Fitting a minibinder to an SRPBCC domain-containing protein

How can a small protein grip a surface that mixes oily and aromatic side chains with acidic groups and exposed loop backbone? Covering the nonpolar parts is generally favorable, but polar groups stripped of water need new partners. This is the problem that an SRPBCC domain-containing protein from Bacteroidota poses to a 77-residue minibinder.

Target sequence: METTDFTFKLLTEKSPEHVFKTIRDVRSWWSGLYNESFTGETHELNDEFSFRAGEGAHYSKQKLIEVIPNKKVVWQITESELSFLEQTDEWVGTKVIFDIAEKDGKTELTFTHQGLTPEIECYDSCAPAWSMYLQDKLLPLLK

Starting binder: EVMTRTETPNGSILIRIVTEEGAIGIVIDPNGNVSTYTFDEVKALAQTDPELNLLYVLLLALRRRLRKRLRRLRRRR

All structures and effects on binding described here come from computational prediction, and none from experiment. Each trial makes one mutation in the baseline, the best design so far, and only improvements are carried forward.

What does P50F do in the binder's second helix? It is predicted to be harmless but no improvement, so proline stays. Pro50 rests against target Leu33 and Met132, and phenylalanine also reaches target Tyr34 and Tyr133. Binder Asn53, however, loses its hydrogen bond and packing with Tyr34, which may cancel the gain.

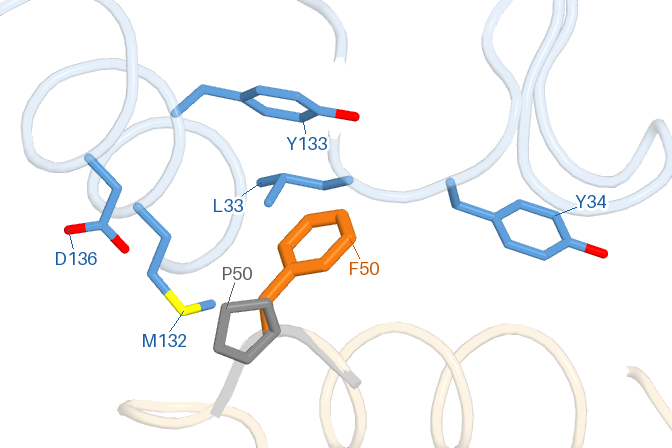
P50F beside target Leu33, Tyr34, Met132 and Tyr133, with the old side chain gray, the new one orange and target residues blue. These views use one predicted model apiece and draw its polar contacts as dashes; the text follows the consensus of the predictions, so the two can differ.

How does Q47E, in the first helix, fare? Predicted stability is about the same, and the baseline stands. Glutamine donates a hydrogen bond to the backbone of target Asp124, whereas glutamate lies against target Pro128, apparently an even trade.

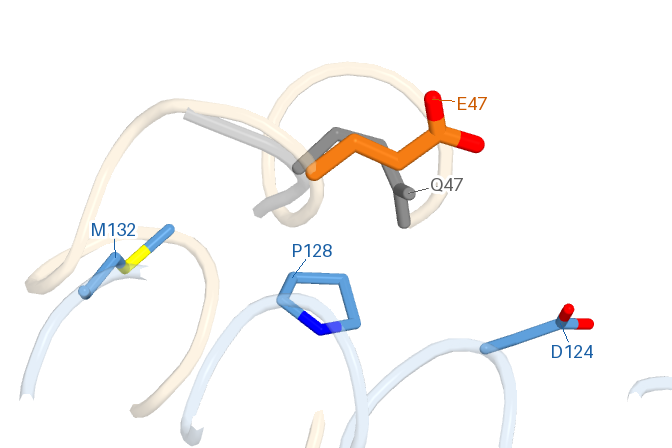
Q47E with target Asp124, Pro128 and Met132.

What follows from L58V in the second helix? It is predicted to destabilize the complex. Leu58 only grazes target Gly54 and Glu55, and the valine variant has no reliable pose to inspect. Valine branches at its beta carbon, next to the backbone, which may suit this helix poorly.

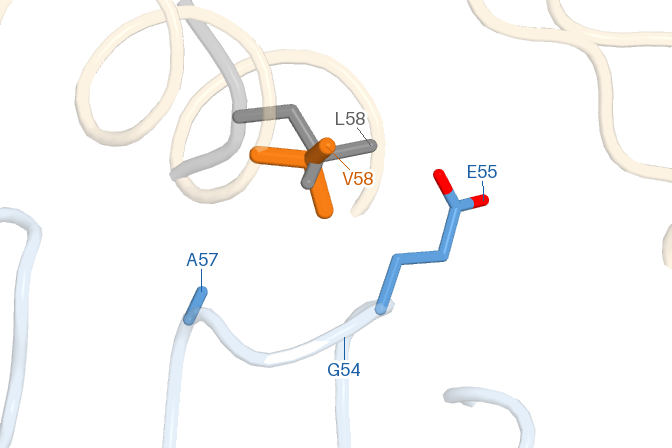
L58V near target Gly54, Glu55 and Ala57.

What happens when N53F puts a ring on the second helix? The mutation is predicted to be harmful. Asn53 hydrogen-bonds to target Tyr34 and the Ser125 backbone. Phenylalanine touches target Tyr34, Ser125, Ala129 and Met132 but makes neither bond. Despite added packing elsewhere, the binder's strands also lose polar links to target Asn35 and Glu55, suggesting that bulk here shifts the fit.

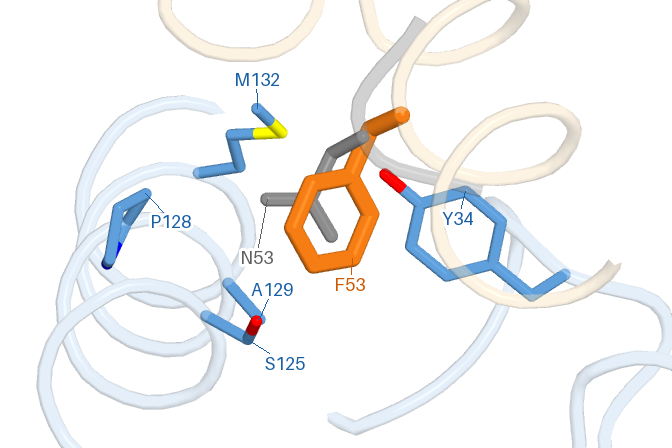
N53F among target Tyr34, Ser125, Ala129 and Met132.

And the smaller side chain of N53S? This too is predicted to destabilize the complex. Serine keeps the hydrogen bond to target Tyr34 and the contact with Met132, but misses the Ser125 backbone. Both replacements lose that bond, making it a likely reason to prefer asparagine.

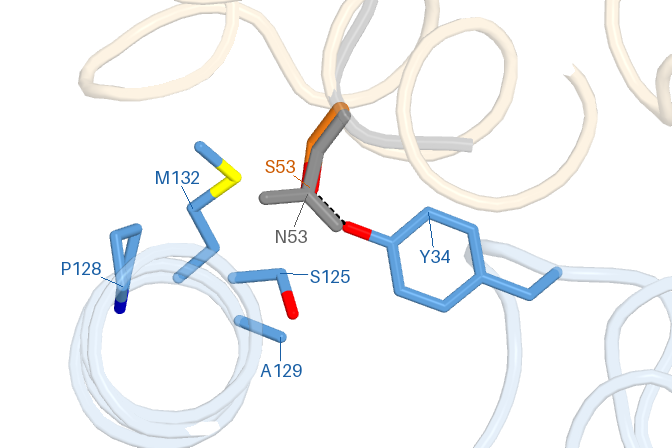
N53S with target Tyr34, Ser125 and Met132.

What is the effect of P9F in the first strand? It is predicted to stabilize the complex and enters the baseline. Proline touches only target Asn35, while phenylalanine also covers Leu33 and Tyr34. The added nonpolar contact seems to outweigh the hydrogen bonds lost by binder Thr6 and Glu7, even as Glu7 approaches the like charge of target Glu55.

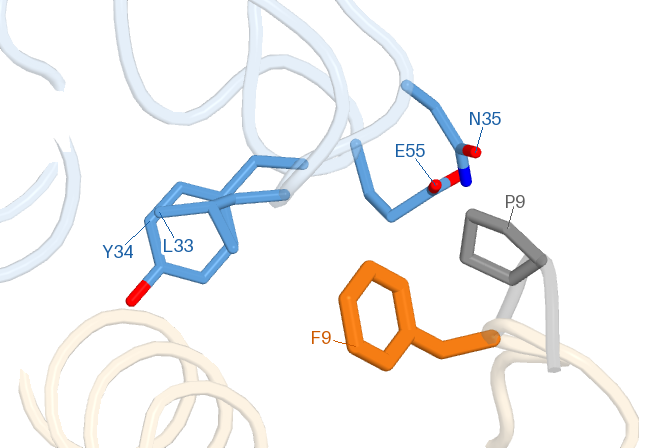
P9F by target Leu33, Tyr34 and Asn35, with the old binder laid onto the new pose.

With Phe9 in place, what does Q47I do? It is predicted to be harmful. Isoleucine exchanges the backbone bond to target Asp124 for contact with Pro128. Glutamate makes the same exchange harmlessly, so contacts alone do not explain this result. Isoleucine's branching or lack of polarity may matter.

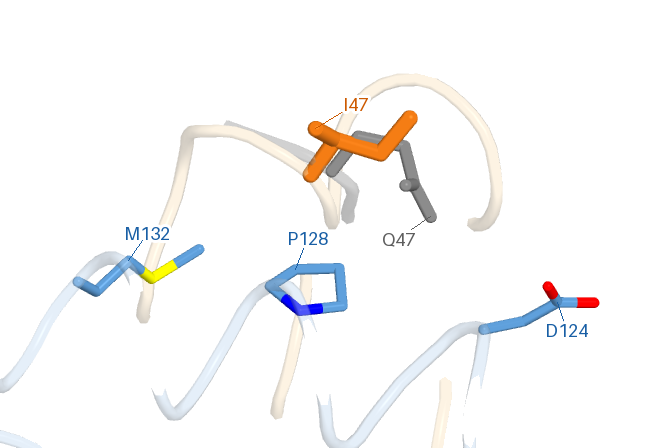
Q47I beside target Asp124, Pro128 and Met132.

Does R5V, in the first strand, make a difference? It is predicted to be neutral and is not kept. Neither side chain holds a steady contact with the target, and a new touch between binder Glu7 and target Glu55 brings no evident benefit.

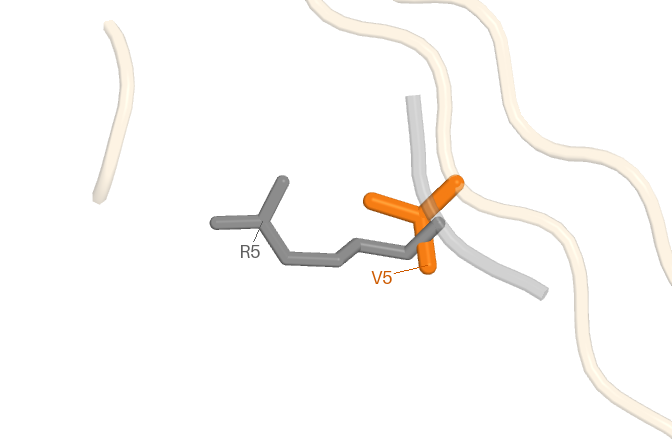
R5V, with no target residue close enough to draw.

What if Y56F removes a hydroxyl from the second helix? The mutation is predicted to be harmless, leaving the baseline as it is. Both rings lie against target Ser125, and phenylalanine also meets Asp124, so the hydroxyl appears dispensable.

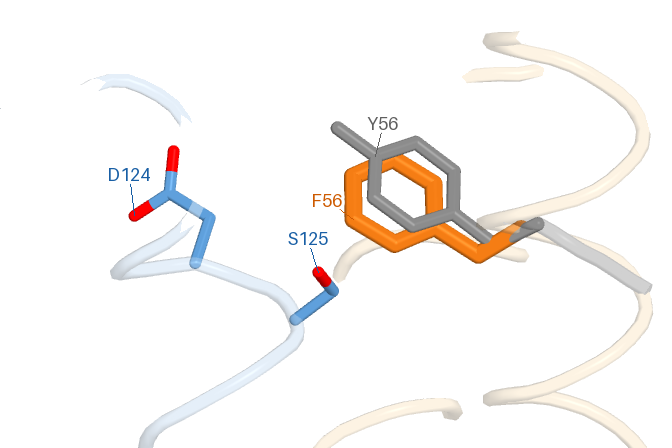
Y56F with target Asp124 and Ser125.

How does L58I, a swap between isomers, turn out? It is predicted to destabilize the complex severely. Leucine merely brushes target Gly54, Glu55 and Ala57, and the isoleucine variant cannot be placed with confidence. Contacts offer no explanation, but the parallel with valine points to beta branching.

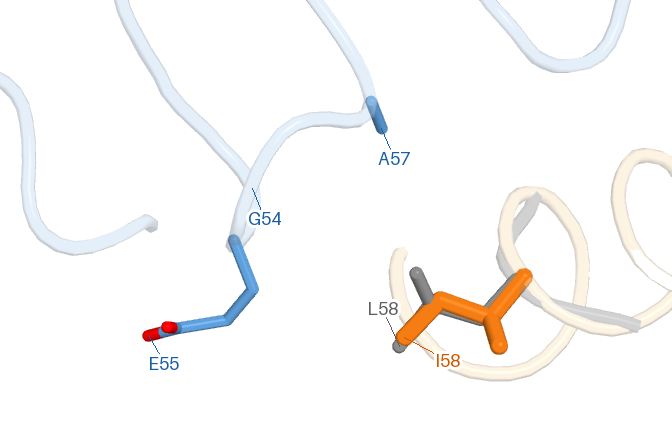
L58I near target Gly54, Glu55 and Ala57.

What comes of R64K, farther along the second helix? It is predicted to be helpful and is carried forward. Arginine hydrogen-bonds to the backbone of target Leu85. Lysine bonds to the backbones of both Ser83 and Leu85, though it gives up contact with target Glu86. Its compact charged tip may fit this loop's carbonyls better.

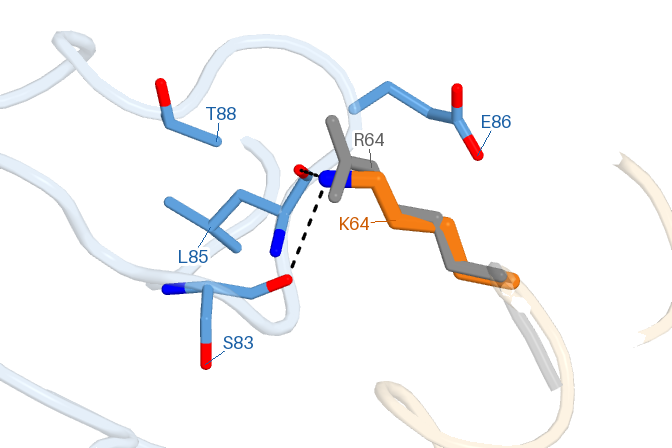
R64K beside target Ser83, Leu85 and Glu86.

What does a positive charge do in L58R? It is predicted to stabilize the complex, and Arg58 joins the baseline. Where leucine scarcely reaches target Gly54, arginine hydrogen-bonds to its backbone. A long, helix-friendly side chain ending in hydrogen bond donors seems well matched to this gap.

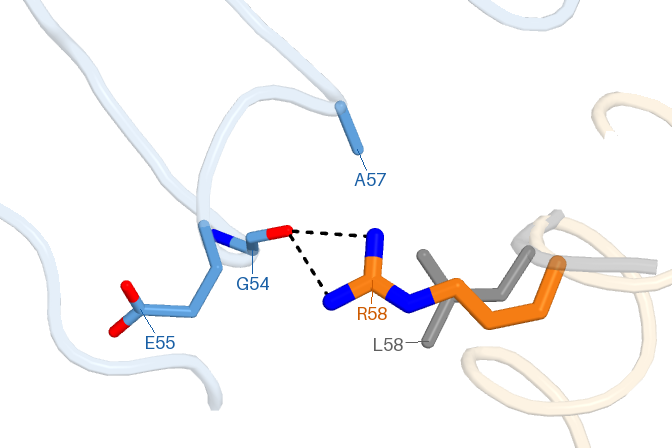
L58R with target Gly54, Glu55 and Ala57.

How does Y56F behave alongside Lys64 and Arg58? Predicted stability is again essentially unchanged, and tyrosine stays. Either ring now lies against target Asp124 and Ser125, suggesting that the ring itself does the work.

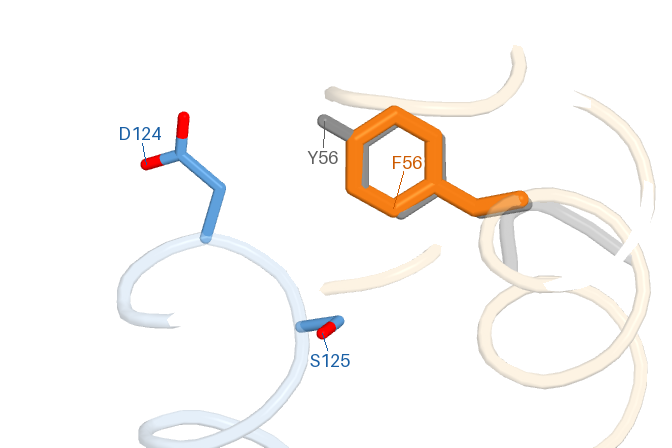
Y56F against target Asp124 and Ser125.

What happens when E51L removes a charge from the second helix? The mutation is predicted to be harmless, but is not adopted. Neither residue steadily engages the target. Binder Phe9 picks up contacts with target Asn35 and Glu55, to no clear advantage.

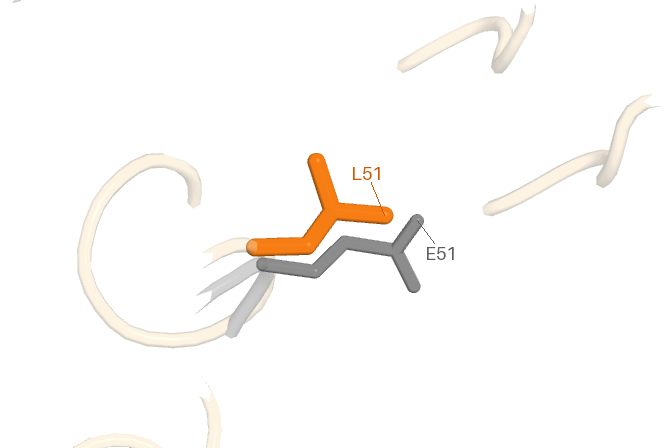
E51L, with no target residue within drawing range.

What about L52Q next door? It is predicted to be harmful. Neither leucine nor glutamine has a lasting target contact, so the interface does not explain the result. Leucine may help hold the binder's own fold together.

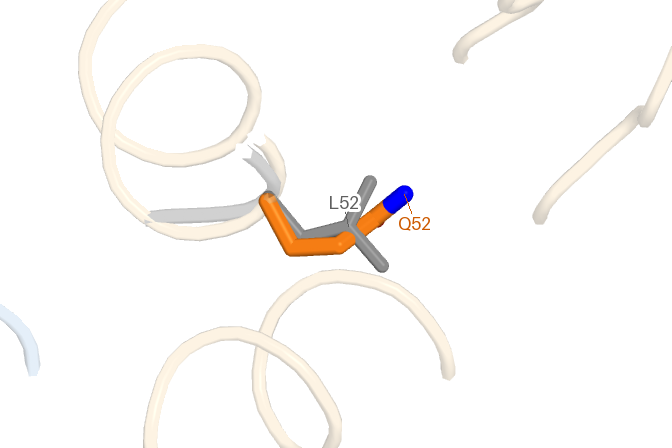
L52Q, with no target residue near enough to show.

How does D49F fare in the loop between the binder's helices? It is predicted to destabilize the complex. Both side chains only skim target Met132, while binder Asn53 loses its contact with that residue. Aspartate often caps the start of a helix, so replacing it might disturb how the second helix sits.

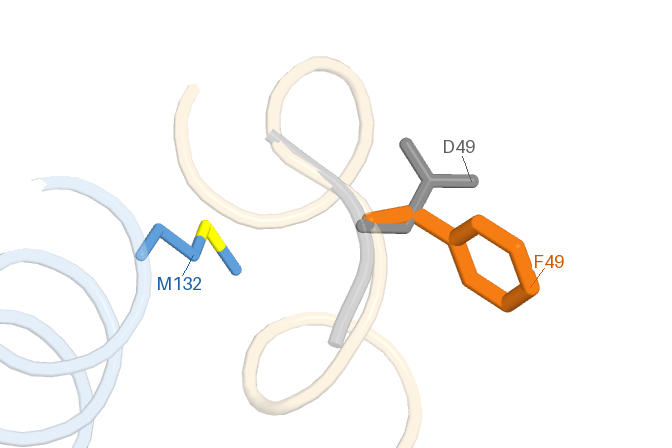
D49F near target Met132.

What is the effect of R58Y? It is predicted to be harmful. Tyrosine makes only glancing contact with target Gly54 and Glu55, and the loss of arginine's hydrogen bond to the Gly54 backbone is the probable cost.

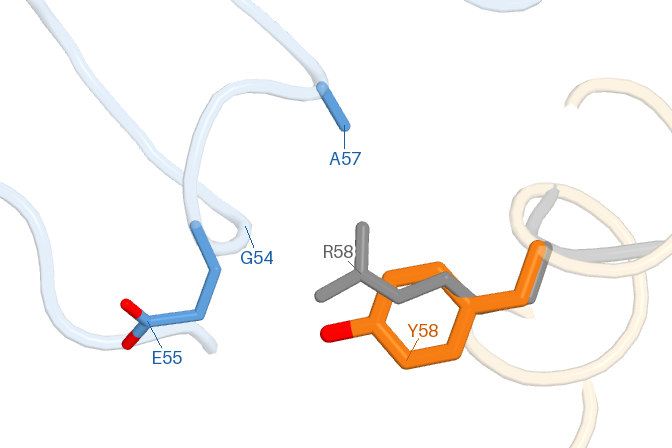
R58Y beside target Gly54, Glu55 and Ala57.

What follows from L54G in the second helix? It is predicted to destabilize the complex greatly. Leucine sits against target Tyr34, which glycine hardly reaches. Binder Phe9 also loses Tyr34, and binder Arg58 loses its bond to target Gly54. Leu54 thus appears to support neighboring contacts, and glycine may loosen the helix as well.

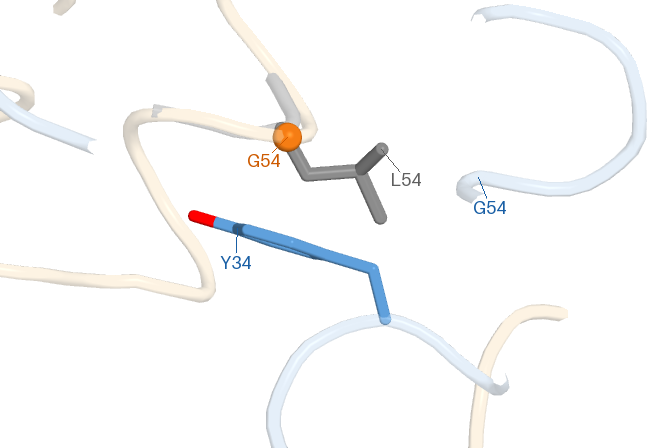
L54G with target Tyr34 and Gly54.

How does R58I compare with the baseline? It is predicted to be very harmful. Isoleucine loses the backbone bond and only brushes target Gly54, although binder Leu54 gains contact there. Tyrosine loses the same bond at less cost, so beta branching again seems to add a penalty.

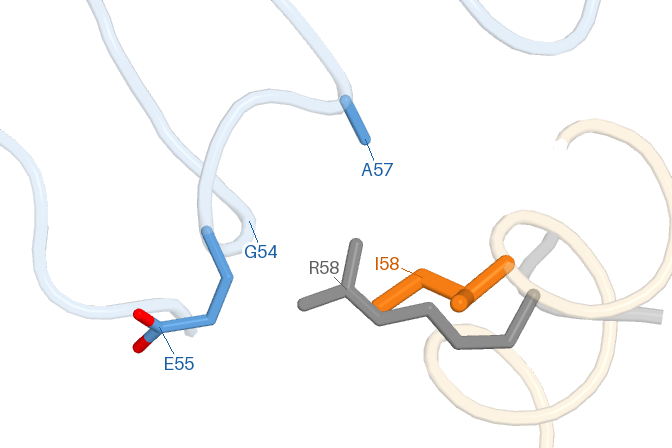
R58I near target Gly54, Glu55 and Ala57.

The best design overall combines P9F, L58R and R64K. It is predicted to form a far more stable complex than the starting binder, and its interface is modelled with confidence.

Final binder: EVMTRTETFNGSILIRIVTEEGAIGIVIDPNGNVSTYTFDEVKALAQTDPELNLLYVRLLALRKRLRKRLRRLRRRR

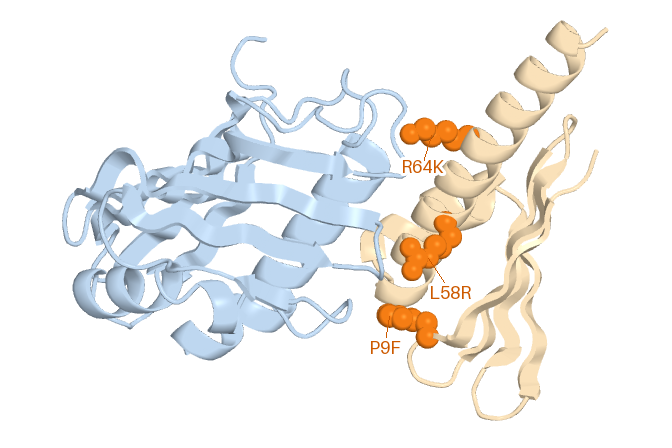
The whole final complex, with the target pale blue, the binder pale orange and the side chains that differ from the start as orange spheres.

The predictions favor a binder that covers the target's nonpolar patches and offers hydrogen bonds to the backbone around them. Binder Phe9, Pro50 and Leu54 gather around target Tyr34, with Pro50 also meeting Leu33 and Met132. Binder Val57, Leu60 and Ala61 cover target Phe84, though no trial tests them. At binder position 56, either tyrosine or phenylalanine serves against target Asp124 and Ser125, while binder Lys43 forms a salt bridge with Asp124.

The favored donors are Asn53 for the backbone of target Ser125, Arg58 for that of Gly54, and Lys64 for those of Ser83 and Leu85. Within the binder, the predictions argue against beta-branched residues at 58, isoleucine at 47 and glycine at 54. They also favor keeping Asp49 and Leu52, even though these make little or no contact with the target.